Antibody Fv design against a Bordetella DUF1488 protein

The target was a DUF1488 family protein from Bordetella, possibly a single domain of it. The site comprised helical surfaces, an adjoining loop and the C-terminal tail.

Target sequence: MFDETARFSPNPKGVAFAFDDRGGDPCVGWVSVDALAELMGKDLSQSEALAAYEKHFCRIHAIVERKISVSQGSRVFVEDLFGA

Starting Fv: VH: EVQLQESGPSLVKPSQTLSLTCSVTGDSVTKHAWSWIRKFPGNKLEYMGYIARDGSTGYHPSLKSRISITRDTSKNQHYLQLSSVTTEDTATYYCANPDLEYWGEGTLVTVSA VL: DIVLTQSPATLSVTPGDSVSLSCRASQSVAGLLHWYQQKSHESPRLLIKYATDLVSGIPSRFSGSGSGTDFTLSINSVETEDFGMYFCQQALFSPLTFGGGTKLEIK

Computed backbone of the complex, before any changes:
């Protein structure tokens, strides 16, 4: 389930959200607008960034869980979307 | 419709730099990340790296010291350079769009003395 | 790196047979697993994304299942145009990795 209360967070621009991980433990995360724009293939307004998070939340949440599990924080950037 | 086409020399000598061009039609090279993938003899696929919309790049760790991906917005192209090649770099090279849904036709590059 | 192990390496079938191809990941990739077909002298073609989502234009005889570490591509009633290589690819961990492939060939 995506976070229906996710919010735009300025400086740096991103979407902040919360969810429960696979073990039921609460997680907080953030995904940059640039990463969401890569997923959508265009520059995004604030409302479009929220919609992009809602559209791609499964991928974004999985990346957050992966990064937490290896102690790399809970923020998702462009490089986290690609395989290099 | 997005179309991708690789071009460049089919034969490169060891120790030289392999240079390939991906020509993009149907979309702007600056609106997406673009990736390079190669397929070795024996059907092994390797993701090589990307250039993102903002111009930042990311590379496979084993290639990081010898790979460069760049783009030219005026020509709507992106480029792969791989330096210090050996015969183990012989492969078919592909460019692809962000989700690896559209791939170019591929170009075989043979590294041989 | 995440290793994707595809089995069997080669699968020989008669058109009309139904088949399943396996992809096993060395650790969970959640649902971020994609399937590609590559016929001789062609580029890879995306069939299934996110383990289960059939790509537009791909015949409904293709389906995907699984999550975590164990994934299956199924072809119901193989047709002659289906022969070729099939690869799985994970999209959760850097570097992105592909399976070694399953060759689907005519018996």
């Amino acid at each position: 389930m995506f976070d229906e209360t996710a919010r735009f967070s300025p400086n740096p621009k991103g979407v902040a959200f919360a969810f429960d991980d696979r073990g039921g433990d609460p997680c907080v995360g953030w995904v940059s607008v640039d990463a969401l724009a890569e997923l959508m293939g265009k520059d995004l307004s604030q409302s479009e960034a929220l919609a992009a998070y809602e559209k791609h939340f499964c991928r974004i949440h999985a990346i957050v869980e992966r990064k937490i599990s290896v102690s790399q924080g809970s923020r998702v950037f462009v490089e986290d979307l690609f395989g290099a | 419709e997005v179309q991708l086409q690789e071009s460049g020399p089919s034969l490169v000598k060891p120790s030289q730099t392999l240079s390939l061009t991906c020509s993009v039609t149907g979309d702007s090279v600056t609106k997406h990340a673009w990736s390079w993938i190669r397929k070795f003899p024996g059907n092994k696929l390797e993701y090589m790296g990307y250039i993102a919309r903002d111009g930042s790049t990311g590379y496979h760790p084993s290639l990081k010291s010898r790979i460069s991906i760049t783009r030219d917005t005026s020509k709507n192209q992106h480029y792969l350079q791989l330096s210090s090649v050996t015969t183990e770099d012989t492969a078919t090279y592909y460019c692809a769009n962000p989700d690896l849904e559209y791939w170019g036709e591929g170009t075989l590059v043979t590294v041989s003395a | 790196d995440i290793v994707l192990t595809q089995s069997p390496a080669t699968l020989s079938v008669t058109p009309g047979d139904s088949v399943s191809l396996s992809c096993r990941a060395s650790q969970s990739v959640a649902g971020l697993l994609h399937w590609y077909q590559q016929k001789s002298h062609e580029s890879p073609r995306l069939l299934i994304k996110y383990a289960t989502d059939l790509v537009s234009g791909i015949p409904s005889r293709f389906s995907g299942s699984g999550s975590g570490t164990d994934f299956t591509l199924s072809i119901n009633s193989v047709e002659t145009e289906d022969f070729g290589m099939y690869f799985c690819q994970q999209a959760l961990f850097s570097p992105l990795t592909f399976g070694g492939g399953t060759k689907l060939e005519i018996k």

Numbering is sequential along each chain and follows no antibody scheme. Nothing was measured experimentally: structures were predicted, and binding changes were judged by a computed score for the interface. Each candidate was built on and compared with the baseline, the best design up to that point.

1. Light-chain A91D was superior to the starting design by the score and became the baseline. The alanine had made no consistent contact, whereas the aspartate formed a salt bridge with target R59. Heavy-chain D99 lost its own bridge to that arginine, suggesting that light-chain 91 was the better place for the acid.

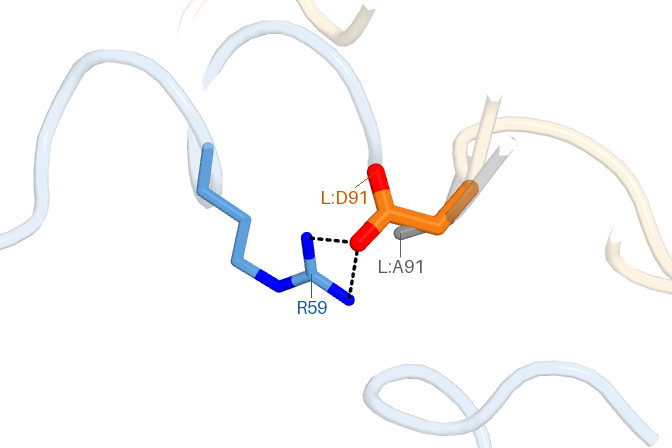
Light-chain A91D beside target R59, with the old side chain gray, the new one orange and the target blue. In every panel, a dashed line is a polar contact in that particular model; only those that persist from model to model count as bonds in the text.

2. Heavy-chain Y50A + light-chain D91Y scored as far inferior and was discarded. No reliable binding pose emerged. The pair removed both the ring lying against target F82 and A84 and the acid paired with target R59, and either loss could have been responsible.

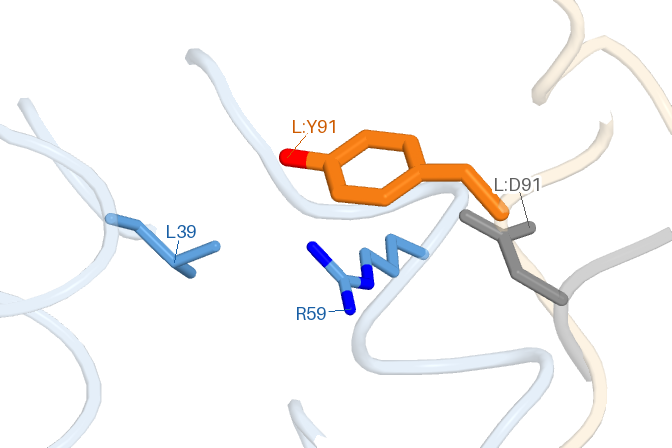
Light-chain D91Y with target L39 and R59.

3. Heavy-chain K31Q + D99E with light-chain A30S + S94A proved superior, and all four mutations were kept. Light-chain A94 still lay against target A84 but lacked the serine's hydrogen bond to the target F82 backbone. The other three positions grazed the target at most. Heavy-chain P98 replaced heavy-chain A33 against target F82, and heavy-chain R53 let go of target A37. These contacts did not readily explain the gain.

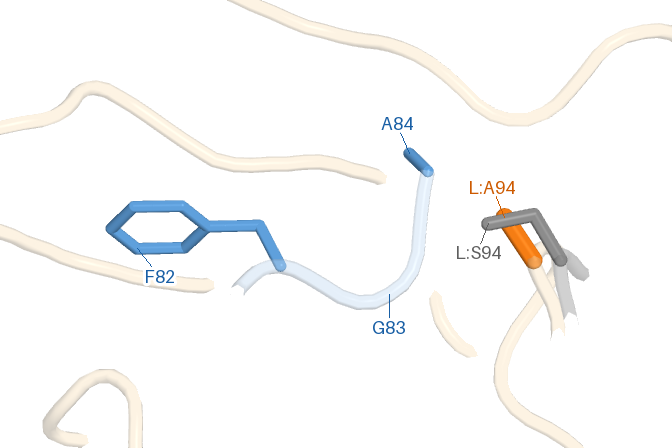
Light-chain S94A near target F82, G83 and A84.

4. Light-chain D91S + A94S was inferior by the score, so the baseline stood. S94 recovered its hydrogen bond to the target F82 backbone, but S91 lost the salt bridge and backbone hydrogen bond to target R59. Given candidate 1, the missing acid was the likelier cause.

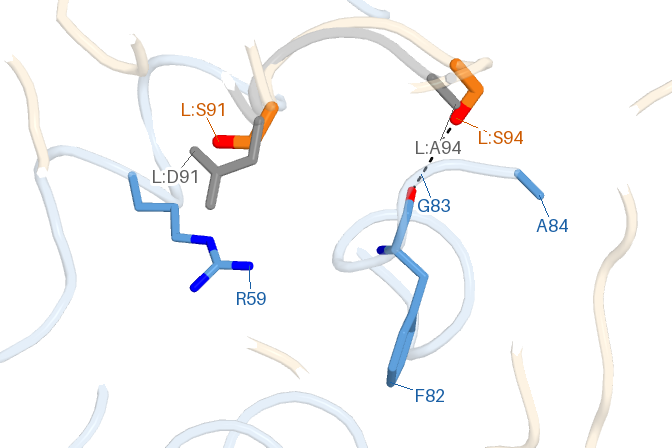
Light-chain D91S + A94S with target R59, F82, G83 and A84.

5. Heavy-chain D54T + S56I scored about level with the baseline and was not adopted. T54 kept the backbone hydrogen bond to target E38, removed a negative charge beside it and touched target D34. I56 settled against target V78 and E79, where serine had only brushed the valine. The extra contact brought no net predicted benefit.

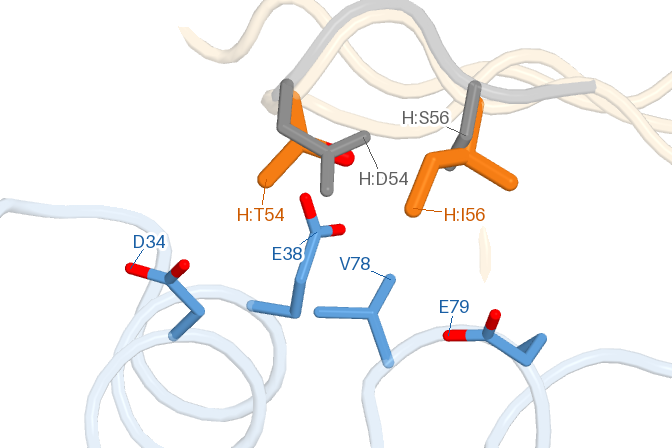
Heavy-chain D54T + S56I beside target D34, E38, V78 and E79.

6. Heavy-chain A52L gave an inferior score and was dropped. Leucine kept the alanine's contact with target F82 and also reached target E38, but heavy-chain D54 lost its backbone hydrogen bond to that glutamate. The larger side chain may have crowded this part of the site.

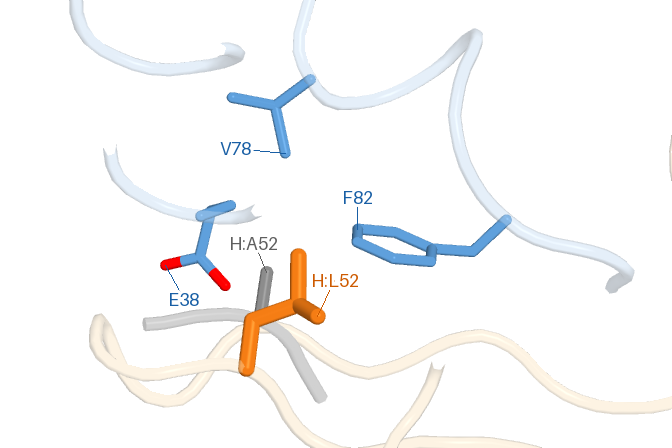
Heavy-chain A52L among target E38, V78 and F82.

7. With light-chain L92N, the design was far inferior, and the baseline held. Leucine had covered target A62, I63 and R66 and made a backbone hydrogen bond to the arginine. Asparagine retained only packing against target R66, and light-chain L32 came away from target R59. This helical patch appeared to need a nonpolar side chain, which a polar amide of similar size could not replace.

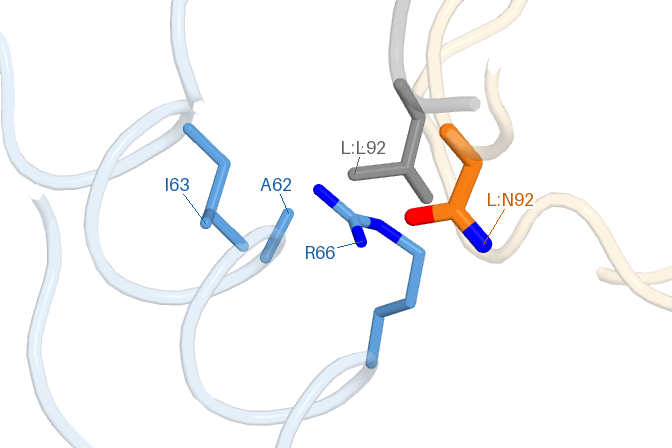
Light-chain L92N facing target A62, I63 and R66.

8. Light-chain F93L + A94H came out inferior and was set aside. Position 93 left target R66 for A84, while H94 met target F82 and formed a backbone hydrogen bond with target G83. The Fv shifted: heavy-chain E99 reached target K55 and H56, but heavy-chain Y47 and Y50 lost contacts at the tip of the tail. The new polar pairings apparently did not make up for that disturbance.

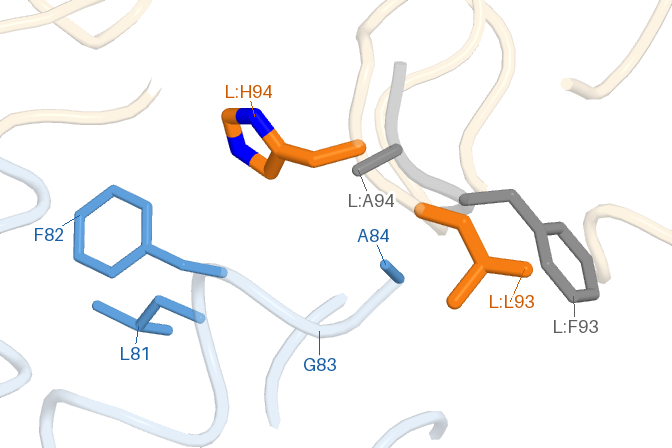
Light-chain F93L + A94H near target L81, F82, G83 and A84, with the old binder superimposed on the new pose.

9. Heavy-chain E99V + light-chain F93E was far inferior by the score and was not kept. V99 lost a marginal contact with target L39. E93 still lay against target R66 but formed no salt bridge, despite its opposite charge. Heavy-chain R53 and D54 also lost contacts with target G41 and E38, respectively. A flat ring may suit that arginine better than an acid, though neither mutation was tested alone.

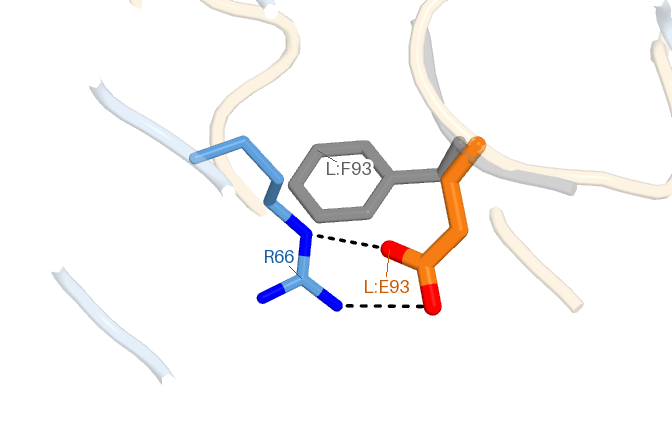
Light-chain F93E next to target R66.

10. Heavy-chain Y50F + R53K left the baseline in place, scoring as far inferior. The Fv could not be placed with confidence. Y50 had rested on target F82 and A84, while R53 had hydrogen-bonded to target E38 and G41 and formed a salt bridge with target D43. Conservative as both swaps were, the tyrosine hydroxyl, the arginine's branched hydrogen-bonding head or both seemed to matter.

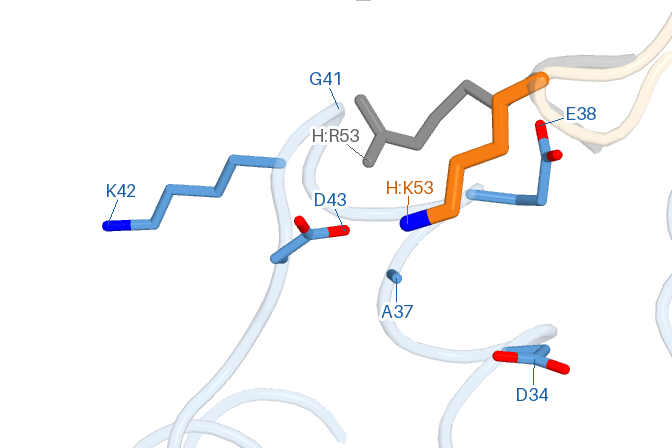
Heavy-chain R53K, overlaid on the earlier design's pose, with target E38, G41, K42 and D43.

11. Heavy-chain Y50S + D54Y was inferior by a wide margin and was rejected. The prediction gave no dependable pose. Serine removed the ring that had met target F82 and A84, and tyrosine added bulk beside target E38. Candidate 5 had tolerated losing the aspartate, so the missing ring or the added bulk was the more plausible problem.

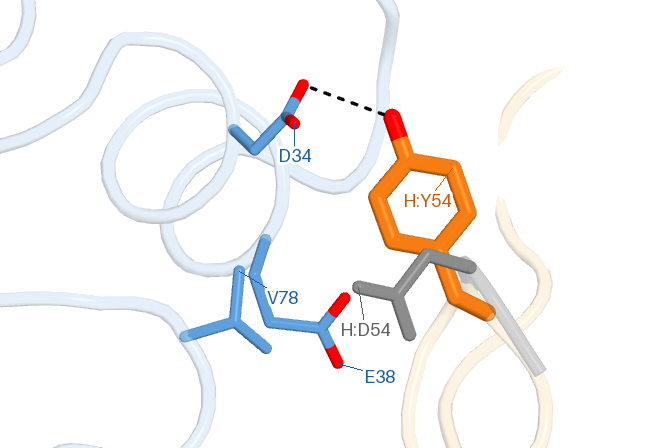
Heavy-chain D54Y with target D34, E38 and V78.

12. Heavy-chain P98L + L100F earned a superior score and became the new baseline. Proline had touched only target F82, whereas leucine also reached target E38 and L39. Heavy-chain H32 and A33 gained contacts with target G41 and F82, and heavy-chain D54 lost both its hydrogen bond and its charge conflict with target E38. Fuller nonpolar packing by L98 was a plausible explanation, although F100, which made no lasting target contact, may have helped indirectly.

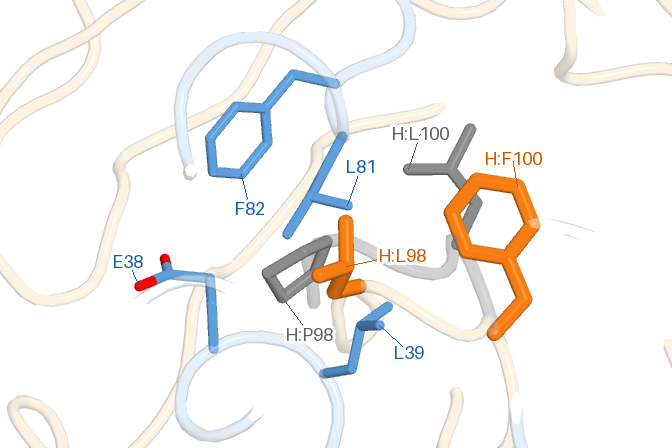
Heavy-chain P98L + L100F with target E38, L39, L81 and F82.

13. Heavy-chain D27E + Y50P + R53G with light-chain L32I was far inferior and went no further. No trustworthy pose was found. Heavy-chain D27 had only skimmed target G41, and light-chain L32 had lain against target R59 and A62. The stronger suspects were the other two mutations, which stripped away the ring against target F82 and the salt bridge to target D43. Proline and glycine can also alter backbone shape.

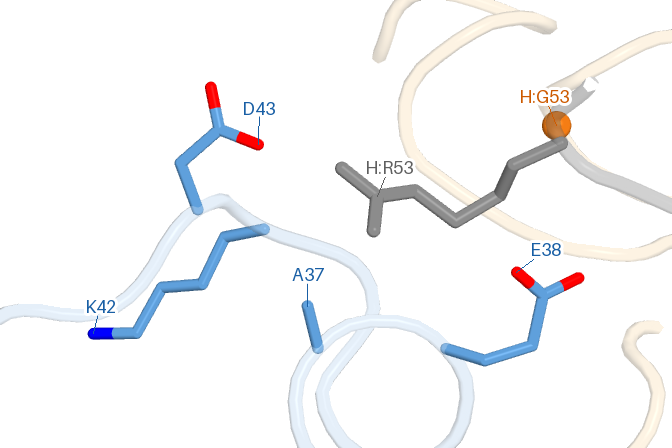
Heavy-chain R53G, overlaid on the earlier design's pose, with target A37, E38, K42 and D43.

14. Heavy-chain L98M with light-chain S28F + L92D + F93W was inferior by the score and was not retained. M98 added target L81 to its contacts, W93 added target V70, and F28 just reached target R22. D92 gained a salt bridge with target R66 but gave up target A62 and I63. Heavy-chain E99 and light-chain Y50 also parted from target H56. As in candidate 7, uncovering the nonpolar patch may have been costly.

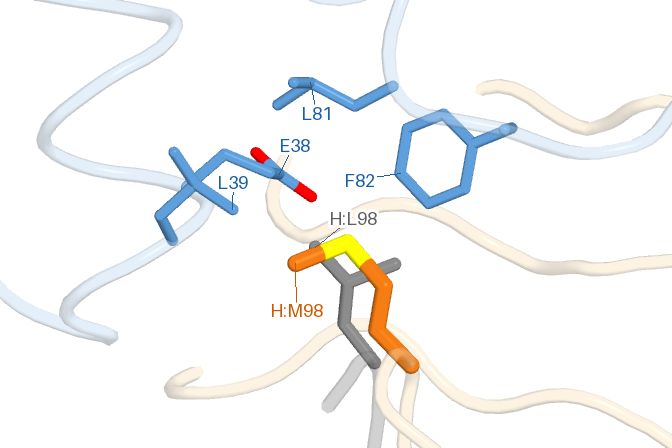
Heavy-chain L98M among target E38, L39, L81 and F82.

15. Heavy-chain Q31D produced a far inferior score, leaving the baseline unchanged. Glutamine had lightly touched target G41, K42 and D43, and aspartate brushed only the first two. Heavy-chain H32 and E99 lost their packing against target G41 and H56. Repulsion from target D43 was possible, but such faint contacts did not account for the size of the drop.

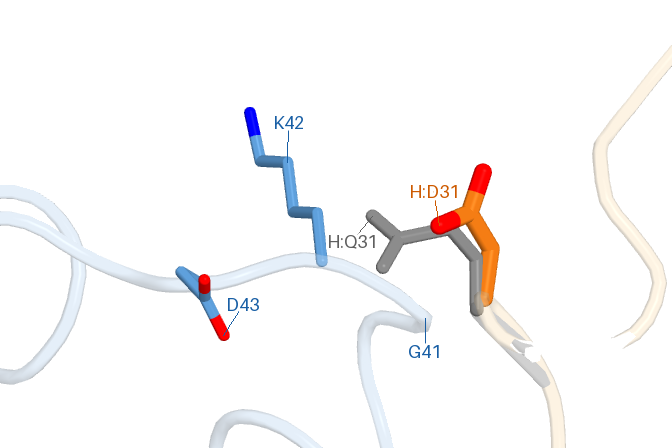
Heavy-chain Q31D near target G41, K42 and D43.

The best design was candidate 12, which carried heavy-chain K31Q + P98L + D99E + L100F and light-chain A30S + A91D + S94A. It was far superior to the starting Fv by the score, and its interface was predicted with confidence.

Final Fv: VH: EVQLQESGPSLVKPSQTLSLTCSVTGDSVTQHAWSWIRKFPGNKLEYMGYIARDGSTGYHPSLKSRISITRDTSKNQHYLQLSSVTTEDTATYYCANLEFEYWGEGTLVTVSA VL: DIVLTQSPATLSVTPGDSVSLSCRASQSVSGLLHWYQQKSHESPRLLIKYATDLVSGIPSRFSGSGSGTDFTLSINSVETEDFGMYFCQQDLFAPLTFGGGTKLEIK

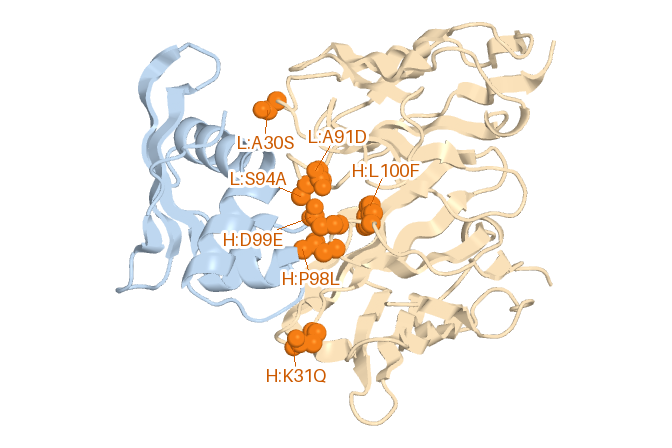
The final complex, with the target pale blue, the binder pale orange and side chains that differ from the start as orange spheres.

Against the target's helix, the predictions favored aspartate at light-chain 91 for target R59 and leucine at light-chain 92 over target A62 and I63, each supported by a single mutation. Combined mutations suggested an aromatic ring at light-chain 93 against target R66, tyrosine at heavy-chain 50 and leucine at heavy-chain 98 around target F82, and arginine at heavy-chain 53 reaching target D43. Heavy-chain Y47 and light-chain L96 also held the tail but were never varied.

The predictions disfavored added bulk at heavy-chain 52, aspartate at heavy-chain 31 and polar residues at light-chain 92. Every candidate that replaced heavy-chain Y50 lacked a reliable pose, although that residue was never changed alone. Overall, they favored keeping the target's nonpolar patches covered and its R59 and D43 paired with opposite charges.